Shaping an antibody against a bacterial thiamine-binding domain protein

The surface this antibody covers is mostly helical, with a short stretch of loop, and mixes charged, polar and hydrophobic side chains. It belongs to a bacterial thiamine-binding protein domain-containing protein. All structures and binding outcomes here are computed predictions, and none comes from an assay.

Target sequence: MLVLFSTFPVDKGESLSSEVARVIQLIDDSGLNYQTTAMGTLIEGEWDQVMALVKQCHMALRQSSRRVYTRLTIDDREGAKDQLTGKVASIETRLGKGIRK

Starting antibody Fv: VH: EVQLQESGPSLVKPSQTLSLTCSVTGDSITRSLWSWIRKFPGNKLEYMGYIFVDGFAVYHPSLKSRISITRDTSKNQYYLQLNSVTTEDTATYYCARRRNGYWGQGTSVTVSS VL: DIVLTQSPATLSVTPGDSVSLSCRASQSISTNLHWYQQKSHESPRLLIKYASELLSGIPSRFSGSGSGTDFTLSINSVETEDFGMYFCQQALYTLRTFGGGTKLEIK

A model of the two together, with the target as the first chain:
């Protein structure tokens, strides 16, 4: 399962670098595959592993903030694995072939 | 390879503050999460709390009124303070990197008159 | 709070025996359970994460199973270096909790 995840406190200004850092530390601590992007963090794992991590991140911010906004986009395909590395490799292969085909 | 070493007093009097240091080598405390755990006589483990790189710490609810976890990134160390100790705080104290479960050797602390 | 109950409290075996250690959670934690080993006068060592994922460098005689509330650590053909304490830890919440432990000792 691949998830695009973002969470942040809404009672803070645009300068949220410490709160974003805490979320990244929790994601890294989980041992799940992840990739940080400008629009959030891509996380790969089994349903219950990822959802537990999402809850942990949201609740960690709630300890220091009265209101937290969380967004999830979930791509869940039966039998899919290594989607973070696999998707990048597939795109690179198609671009090389499609351009010259 | 990551190594963690606890240091501090082995004997503390009741009502005083227990202060411990965790010295980390082979990894930076700016990565992962760093925790304090204690083991009571009788082998009961208690997860005391953990700290983020920005200094924000999360504590066990039963300890929240008297515990403080802090860090010094320039020394690659993090610290435990436990205020108003009683004989029930007698335990072996461990620091640990939470990712992949690397623990220090532990330091035995006795709270006694 | 999630309570983890480990059984038996003590398990006395002869090297070469196969054993199973139980950990039961007071509520479902799905696969968010880790297993630690602690030998006398040593640091705890993580053996298994997420109920069944064996850490690199841990002997293949160790295995983990279970989901929800019931979890098992199995040791196939116990070796002399395996004696010590075994703890389960829930990882559903960032404030972890531990089971009471099982002591594996030589008969």
């Amino acid at each position: 399962m691949l998830v695009l995840f973002s969470t942040f406190p809404v009672d803070k200004g645009e300068s949220l670098s410490s709160e974003v850092a805490r979320v990244i530390q929790l994601i890294d601590d989980s041992g799940l595959n992840y990739q940080t992007t400008a629009m959030g963090t891509l996380i790969e794992g089994e349903w219950d592993q990822v959802m537990a991590l999402v809850k942990q991140c949201h609740m960690a911010l709630r300890q220091s903030s009265r209101r937290v906004y969380t967004r999830l986009t979930i791509d869940d395909r039966e039998g899919a694995k290594d989607q973070l590395t696999g998707k990048v490799a597939s795109i690179e292969t198609r671009l090389g072939k499609g351009i010259r085909k | 390879e990551v190594q963690l070493q606890e240091s501090g007093p082995s004997l503390v009097k009741p009502s005083q503050t227990l202060s411990l240091t965790c010295s980390v080598t082979g990894d930076s405390i700016t990565r992962s999460l760093w925790s304090w755990i204690r083991k009571f006589p009788g082998n009961k483990l208690e997860y005391m709390g953990y700290i983020f790189v920005d200094g924000f710490a999360v504590y066990h609810p039963s300890l929240k009124s008297r515990i403080s976890i802090t860090r010094d990134t320039s020394k690659n160390q993090y610290y435990l303070q436990l205020n108003s100790v009683t004989t029930e705080d007698t335990a072996t104290y461990y620091c640990a990197r939470r990712r992949n479960g690397y623990w220090g050797q532990g330091t035995s602390v006795t709270v006694s008159s | 709070d999630i309570v983890l109950t480990q059984s038996p409290a003590t398990l006395s075996v002869t090297p070469g025996d196969s054993v199973s250690l139980s950990c039961r959670a007071s509520q479902s934690i799905s696969t968010n359970l880790h297993w630690y080993q602690q030998k006398s006068h040593e640091s705890p060592r993580l053996l298994i994460k997420y109920a069944s994922e064996l850490l690199s460098g841990i002997p293949s005689r160790f295995s983990g199973s279970g989901s929800g509330t019931d979890f098992t650590l199995s040791i196939n053909s116990v070796e002399t270096e395996d004696f010590g304490m075994y703890f389960c830890q829930q990882a559903l919440y960032t404030l972890r909790t531990f089971g009471g432990g099982t002591k594996l000792e030589i008969k």

Numbering runs sequentially along each chain and follows no antibody scheme. Each candidate is compared with the parent sequence, the best design so far.

Q: Heavy-chain F52W+R99Y comes with light-chain Y50H+Y93L. On the target, Phe52 rests against Arg22, Gln25 and Leu26, Arg99 engages Asp28 and Asp29, Tyr50 meets Ser30 and Gln49, and Tyr93 grazes Lys55 and Gln56. Does this candidate retain less predicted affinity than the parent sequence?

A: Yes, far less. No reliable bound structure emerges, so contacts cannot tell us which mutation is responsible.

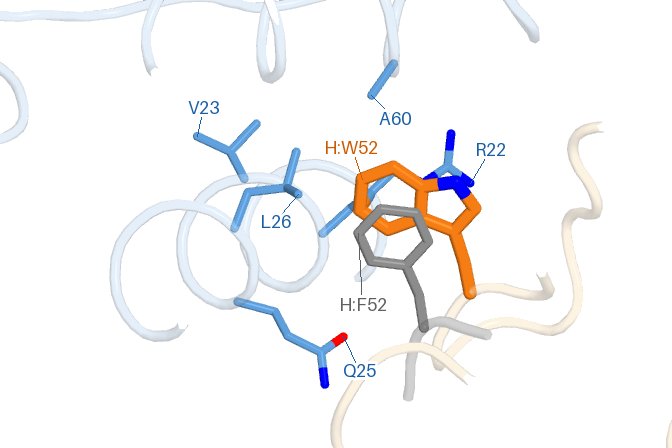
Heavy-chain F52W is shown with the old side chain gray, the new one orange, and target residues including Arg22, Gln25 and Leu26 blue. Only one of the repeated predictions is pictured each time, with dashes for its possible hydrogen bonds; a bond that most other predictions lack is treated as absent in the text.

Q: Light-chain Asn32 only brushes target Asp48, Gln49 and Ala52. Would you expect N32F to keep, gain or lose binding?

A: It is predicted to keep it, and the parent sequence stays. The ring settles against all three residues, but light-chain Tyr50 stops packing against target Gln49, so gain and loss may cancel.

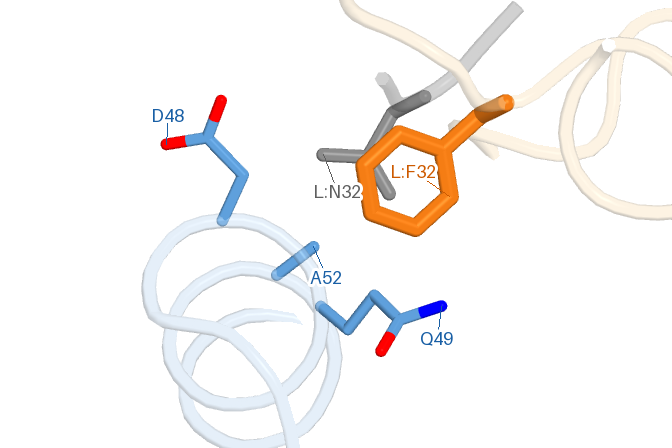
Light-chain N32F appears with target Asp48, Gln49 and Ala52.

Q: Heavy-chain Arg99 lies against target Asp28 and Asp29, with a salt bridge to the first and a backbone hydrogen bond to the second. True or false: R99S changes predicted binding very little.

A: True, and Arg99 stays. Serine keeps only the backbone bond, which suggests that this salt bridge adds little overall.

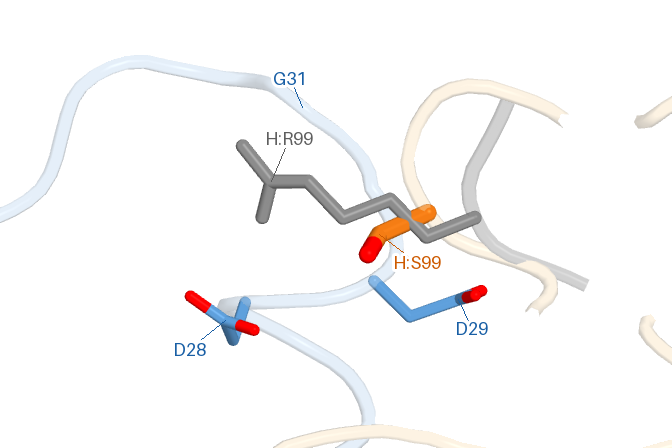
Heavy-chain R99S appears with target Asp28, Asp29 and Gly31.

Q: Heavy-chain Ser32 makes a backbone hydrogen bond to target Gln25. Does S32A retain less predicted affinity than the parent sequence?

A: No, it is predicted to hold more, and S32A is carried forward. The bond needs no side-chain hydroxyl and survives, but unchanged contacts do not explain the gain.

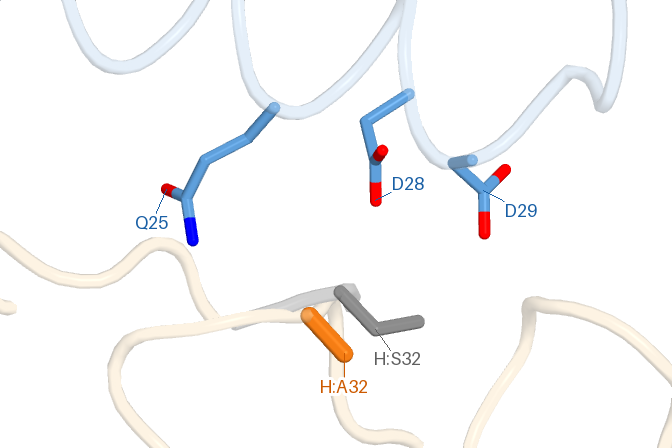
Heavy-chain S32A appears with target Gln25, Asp28 and Asp29.

Q: Heavy-chain V53F comes with light-chain S30A+L95I. Val53 touches target Gln25 and bonds to it through the backbone, Ser30 touches target Asp48, and Leu95 has no lasting target contact. Should we expect binding to be kept, gained or lost?

A: A gain is predicted, and this becomes the parent sequence. Phe53 keeps the Gln25 contacts and spreads onto target Ala21 and Arg22, while Ala30 and Ile95 behave like their predecessors. Heavy-chain Thr30 gains a backbone bond to Gln25, though heavy-chain Asp54 and Phe56 shed some packing. Broader coverage of the helix by the ring is a plausible cause, but V53F is not tested alone.

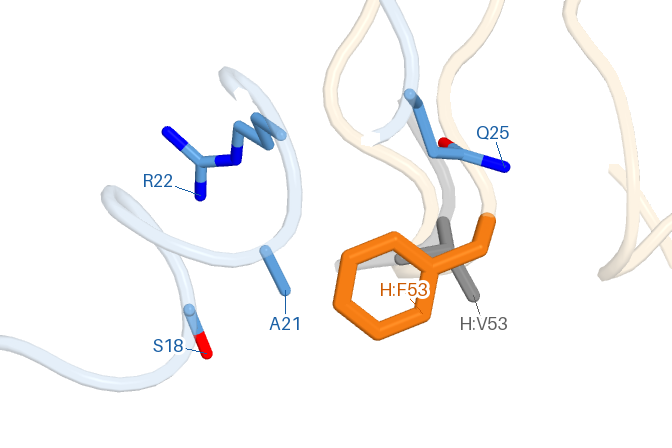
Heavy-chain V53F appears with target Ser18, Ala21, Arg22 and Gln25.

Q: Heavy-chain Leu33 nestles against target Gln25, Leu26 and Asp29. True or false: L33E hardly alters modelled binding.

A: False; predicted binding deteriorates sharply. Glutamate packs only against Gln25 and brings its negative charge near Asp29, while heavy-chain Thr30 and Ala32 lose their backbone bonds to Gln25. Repulsion and lost hydrophobic contact probably both contribute.

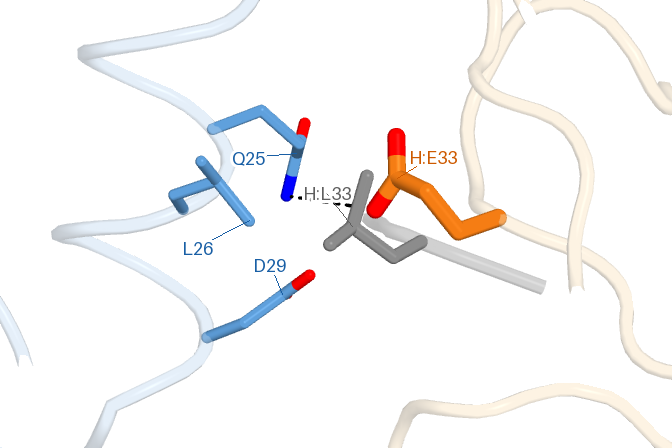
Heavy-chain L33E appears with target Gln25, Leu26 and Asp29.

Q: Take heavy-chain T30F+L33R with light-chain Y50S+R96L. On the target, Thr30 bonds to Gln25, Leu33 covers Gln25, Leu26 and Asp29, Tyr50 meets Ser30, Leu32 and Gln49, and Arg96 pairs with Asp29. Is less affinity predicted?

A: Yes, much less, and the complex cannot be modelled with confidence. Losing both hydrophobic packing and a salt bridge could explain this, though the four effects cannot be separated.

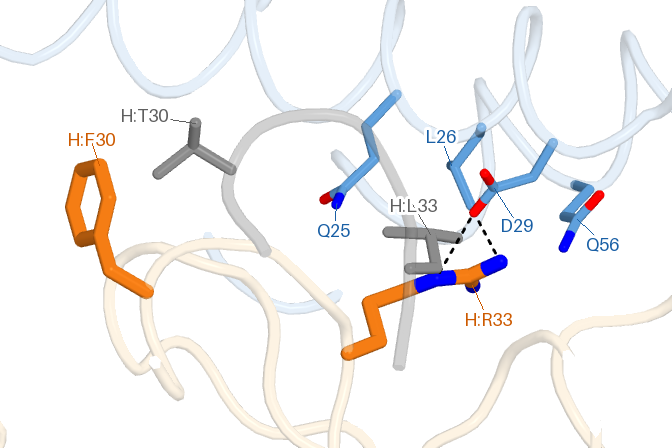
Heavy-chain T30F+L33R appears with target Gln25, Leu26, Asp29 and Gln56.

Q: Heavy-chain F52L+F53N comes with light-chain A91N. The two rings together cover target Ala21, Arg22, Gln25 and Leu26, and Ala91 makes a backbone bond to target Gln56. Can you tell me whether this candidate should keep, gain or lose binding?

A: It is predicted to lose a great deal. Leu52 reaches only Arg22, Asn53 holds only Gln25, and Asn91 has no stable target contact. Reduced coverage of the helix and the missing Gln56 bond may both matter.

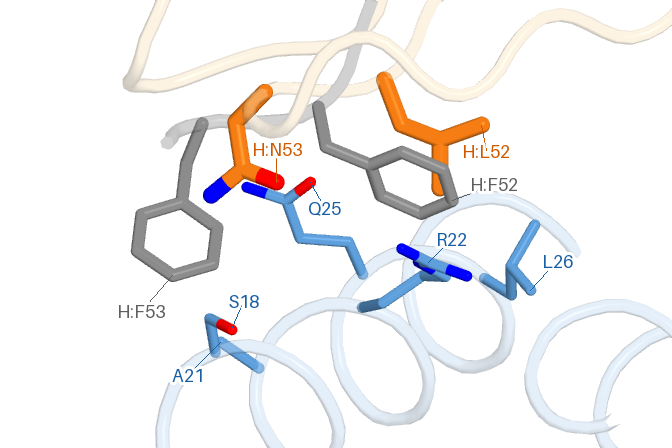
Heavy-chain F52L+F53N appears with target Ala21, Arg22, Gln25 and Leu26.

Q: Light-chain Ala30 touches target Asp48. True or false: restoring serine with A30S makes little difference to predicted binding.

A: True, and Ala30 stays. Serine touches Asp48 too. The earlier gain from three mutations therefore probably owes little to this position.

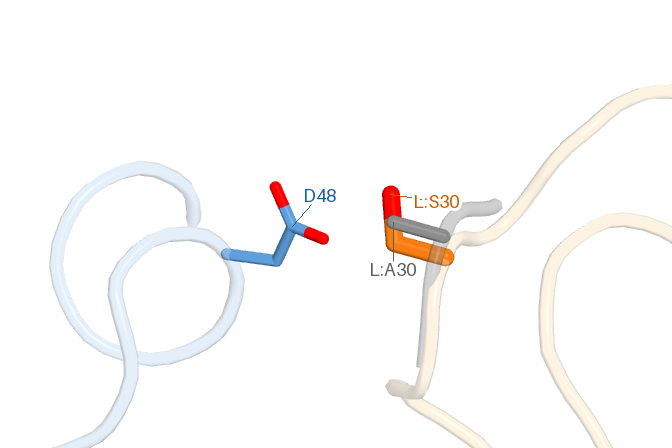
Light-chain A30S appears with target Asp48.

Q: Heavy-chain Phe52 lies across target Arg22, Gln25 and Leu26. Does F52Y retain less computed affinity than the parent sequence?

A: No, about the same, and Phe52 remains. Tyrosine covers the same residues, suggesting that the ring does the work and the hydroxyl is simply tolerated.

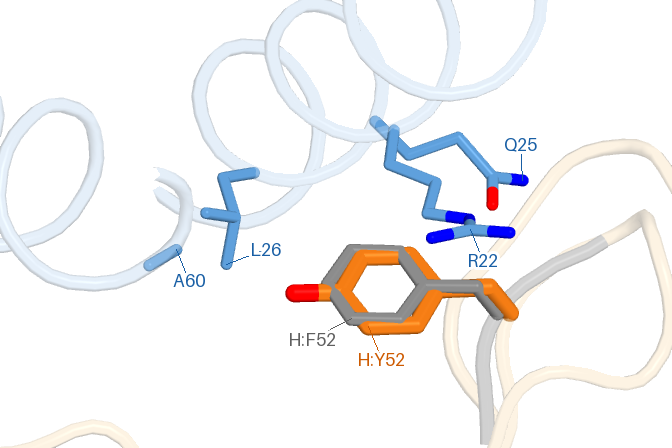
Heavy-chain F52Y appears with target Arg22, Gln25, Leu26 and Ala60.

Q: Heavy-chain L33M joins light-chain A30F+Y50T. On the target, Leu33 touches Gln25, Leu26 and Asp29, Ala30 touches Asp48, and Tyr50 bonds to the Ser30 backbone while leaning on Leu32 and Gln49. Do you expect binding to hold, rise or fall?

A: It is predicted to fall steeply. Met33 and Phe30 keep the old partners, but Thr50 merely grazes Gln49. Contacts shift elsewhere too, with heavy-chain Thr30 losing its Gln25 bond. Removing the tyrosine is a likely contributor, although no candidate isolates it.

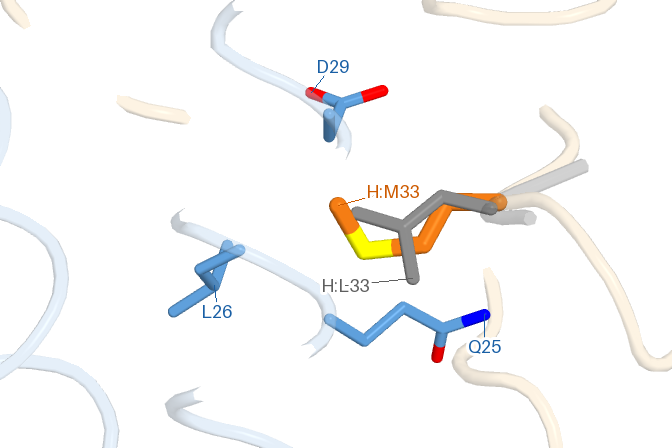
Heavy-chain L33M appears with target Gln25, Leu26 and Asp29.

Q: Consider heavy-chain L33I+F52Y+D54G. Leu33 and Phe52 together cover target Arg22, Gln25, Leu26 and Asp29, and Asp54 forms a salt bridge with Arg22. True or false: predicted binding changes very little.

A: False; it deteriorates greatly, leaving no trustworthy model of the contacts. Since F52Y alone is tolerated, suspicion falls on the lost salt bridge, the different branching of isoleucine, or the combination.

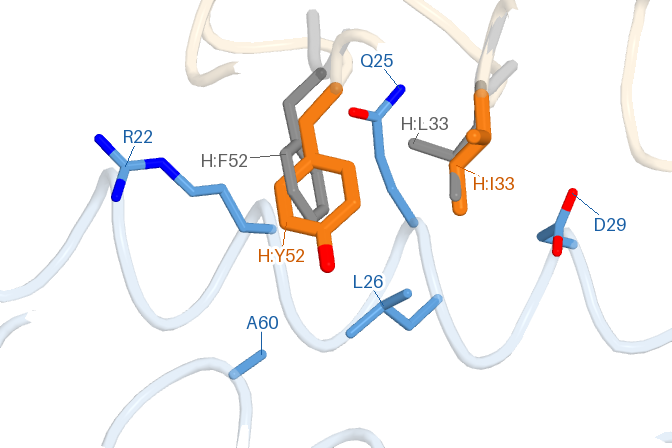
Heavy-chain L33I+F52Y, laid onto the parent sequence's pose, appears with target Arg22, Gln25, Leu26 and Asp29.

Q: Heavy-chain Arg98 presses against target Asp29 and forms a salt bridge with it. Does R98Y retain less predicted affinity?

A: Yes, it retains less. Tyrosine scarcely reaches Asp29, and heavy-chain Arg99 loses its bridge to target Asp28. New light-chain contacts with target Asp48 and Ala52 apparently cannot make up for the missing charge pairing.

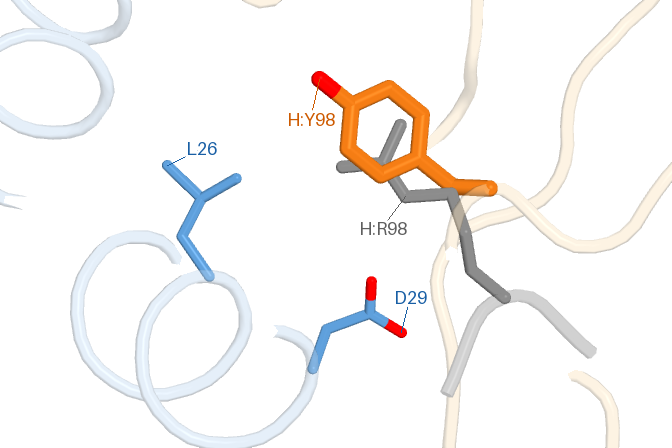
Heavy-chain R98Y appears with target Leu26 and Asp29.

Q: Heavy-chain W34R+F56I+R99K comes with light-chain L92V. Trp34 has no lasting target contact, Phe56 touches target Arg22, Arg99 engages target Asp28 and Asp29, and Leu92 makes a backbone bond to target Gln56. Is this candidate expected to keep, gain or lose binding?

A: It is predicted to gain, and all four mutations enter the parent sequence. Ile56 and Val92 preserve the old contacts, Lys99 keeps the Asp28 salt bridge and the backbone bond to Asp29, and Arg34 finds no steady target partner. Light-chain Thr31 now hydrogen-bonds to target Gln49, and light-chain Asn32 and Lys49 to the backbones of target Asp48 and Gly31, while heavy-chain Ala32 loses its Gln25 bond. A better-seated light chain may explain the gain, but no single mutation can take credit.

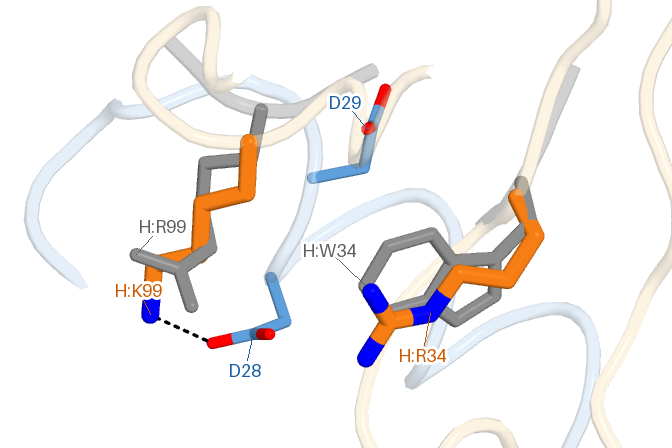
Heavy-chain W34R+R99K appears with target Asp28 and Asp29.

Q: Heavy-chain R98H joins light-chain A30Y+R96F. Both arginines form salt bridges with target Asp29, and Ala30 touches target Asp48. True or false: modelled binding stays much as it is.

A: False; predicted binding deteriorates severely. His98 still touches Asp29 and hydrogen-bonds to it, Tyr30 remains against Asp48, and Phe96 only brushes target Gln56. Losing both salt bridges is the likeliest cause, though light-chain hydrogen bonds elsewhere also disappear.

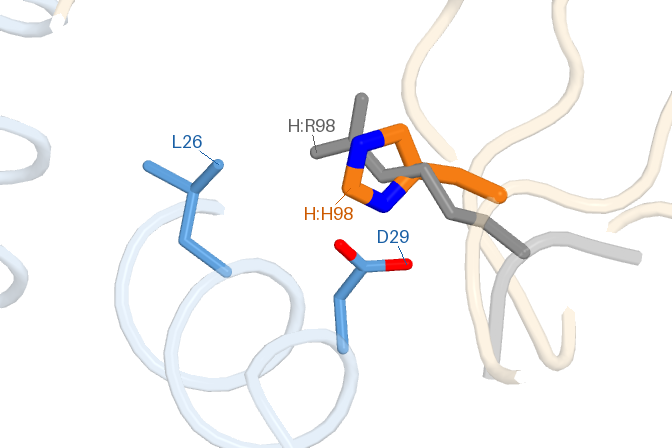
Heavy-chain R98H appears with target Leu26 and Asp29.

The best design overall carries heavy-chain S32A+W34R+V53F+F56I+R99K and light-chain S30A+L92V+L95I. It is predicted to bind far better than the starting antibody, and its interface is modelled with confidence.

Final sequence: VH: EVQLQESGPSLVKPSQTLSLTCSVTGDSITRALRSWIRKFPGNKLEYMGYIFFDGIAVYHPSLKSRISITRDTSKNQYYLQLNSVTTEDTATYYCARRKNGYWGQGTSVTVSS VL: DIVLTQSPATLSVTPGDSVSLSCRASQSIATNLHWYQQKSHESPRLLIKYASELLSGIPSRFSGSGSGTDFTLSINSVETEDFGMYFCQQAVYTIRTFGGGTKLEIK

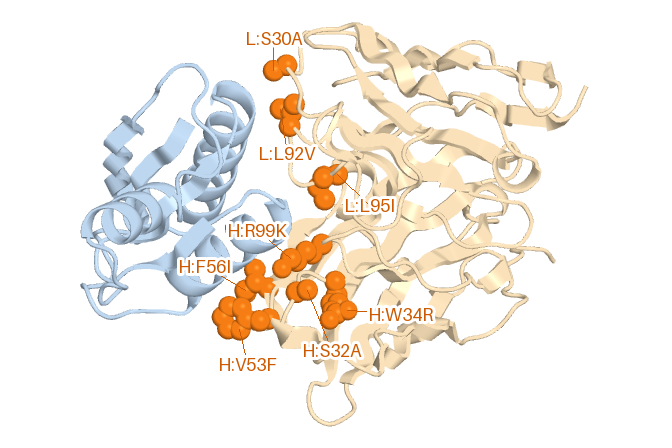
The whole final complex shows the target in pale blue and the binder in pale orange, with side chains that differ from the start as orange spheres.

What, then, does this target want? Along its helix from Ala21 to Leu26, the predictions favor hydrophobic cover: leucine at heavy-chain 33, phenylalanine or tyrosine at heavy-chain 52, and probably phenylalanine at heavy-chain 53. They also favor opposite charges on either side, with heavy-chain Arg98 and light-chain Arg96 facing target Asp29, and heavy-chain Asp54 facing target Arg22. Of those three, only Arg98 is tested alone.

The favored designs also keep light-chain Tyr50 against the target's Ser30 to Leu32 stretch, along with backbone hydrogen bonds to target Gln25 and Gln56. There is more freedom at heavy-chain 99, which tolerates serine, at light-chain 30, which takes serine or alanine, and at light-chain 32, which tolerates phenylalanine. Alanine is preferred to serine at heavy-chain 32, for reasons the contacts leave open.

The predictions argue against placing an acid beside target Asp29 or removing its arginine partners. On the less direct evidence of combined mutations, they also discourage trading the rings at heavy-chain 52 and 53 or light-chain 50 for smaller side chains.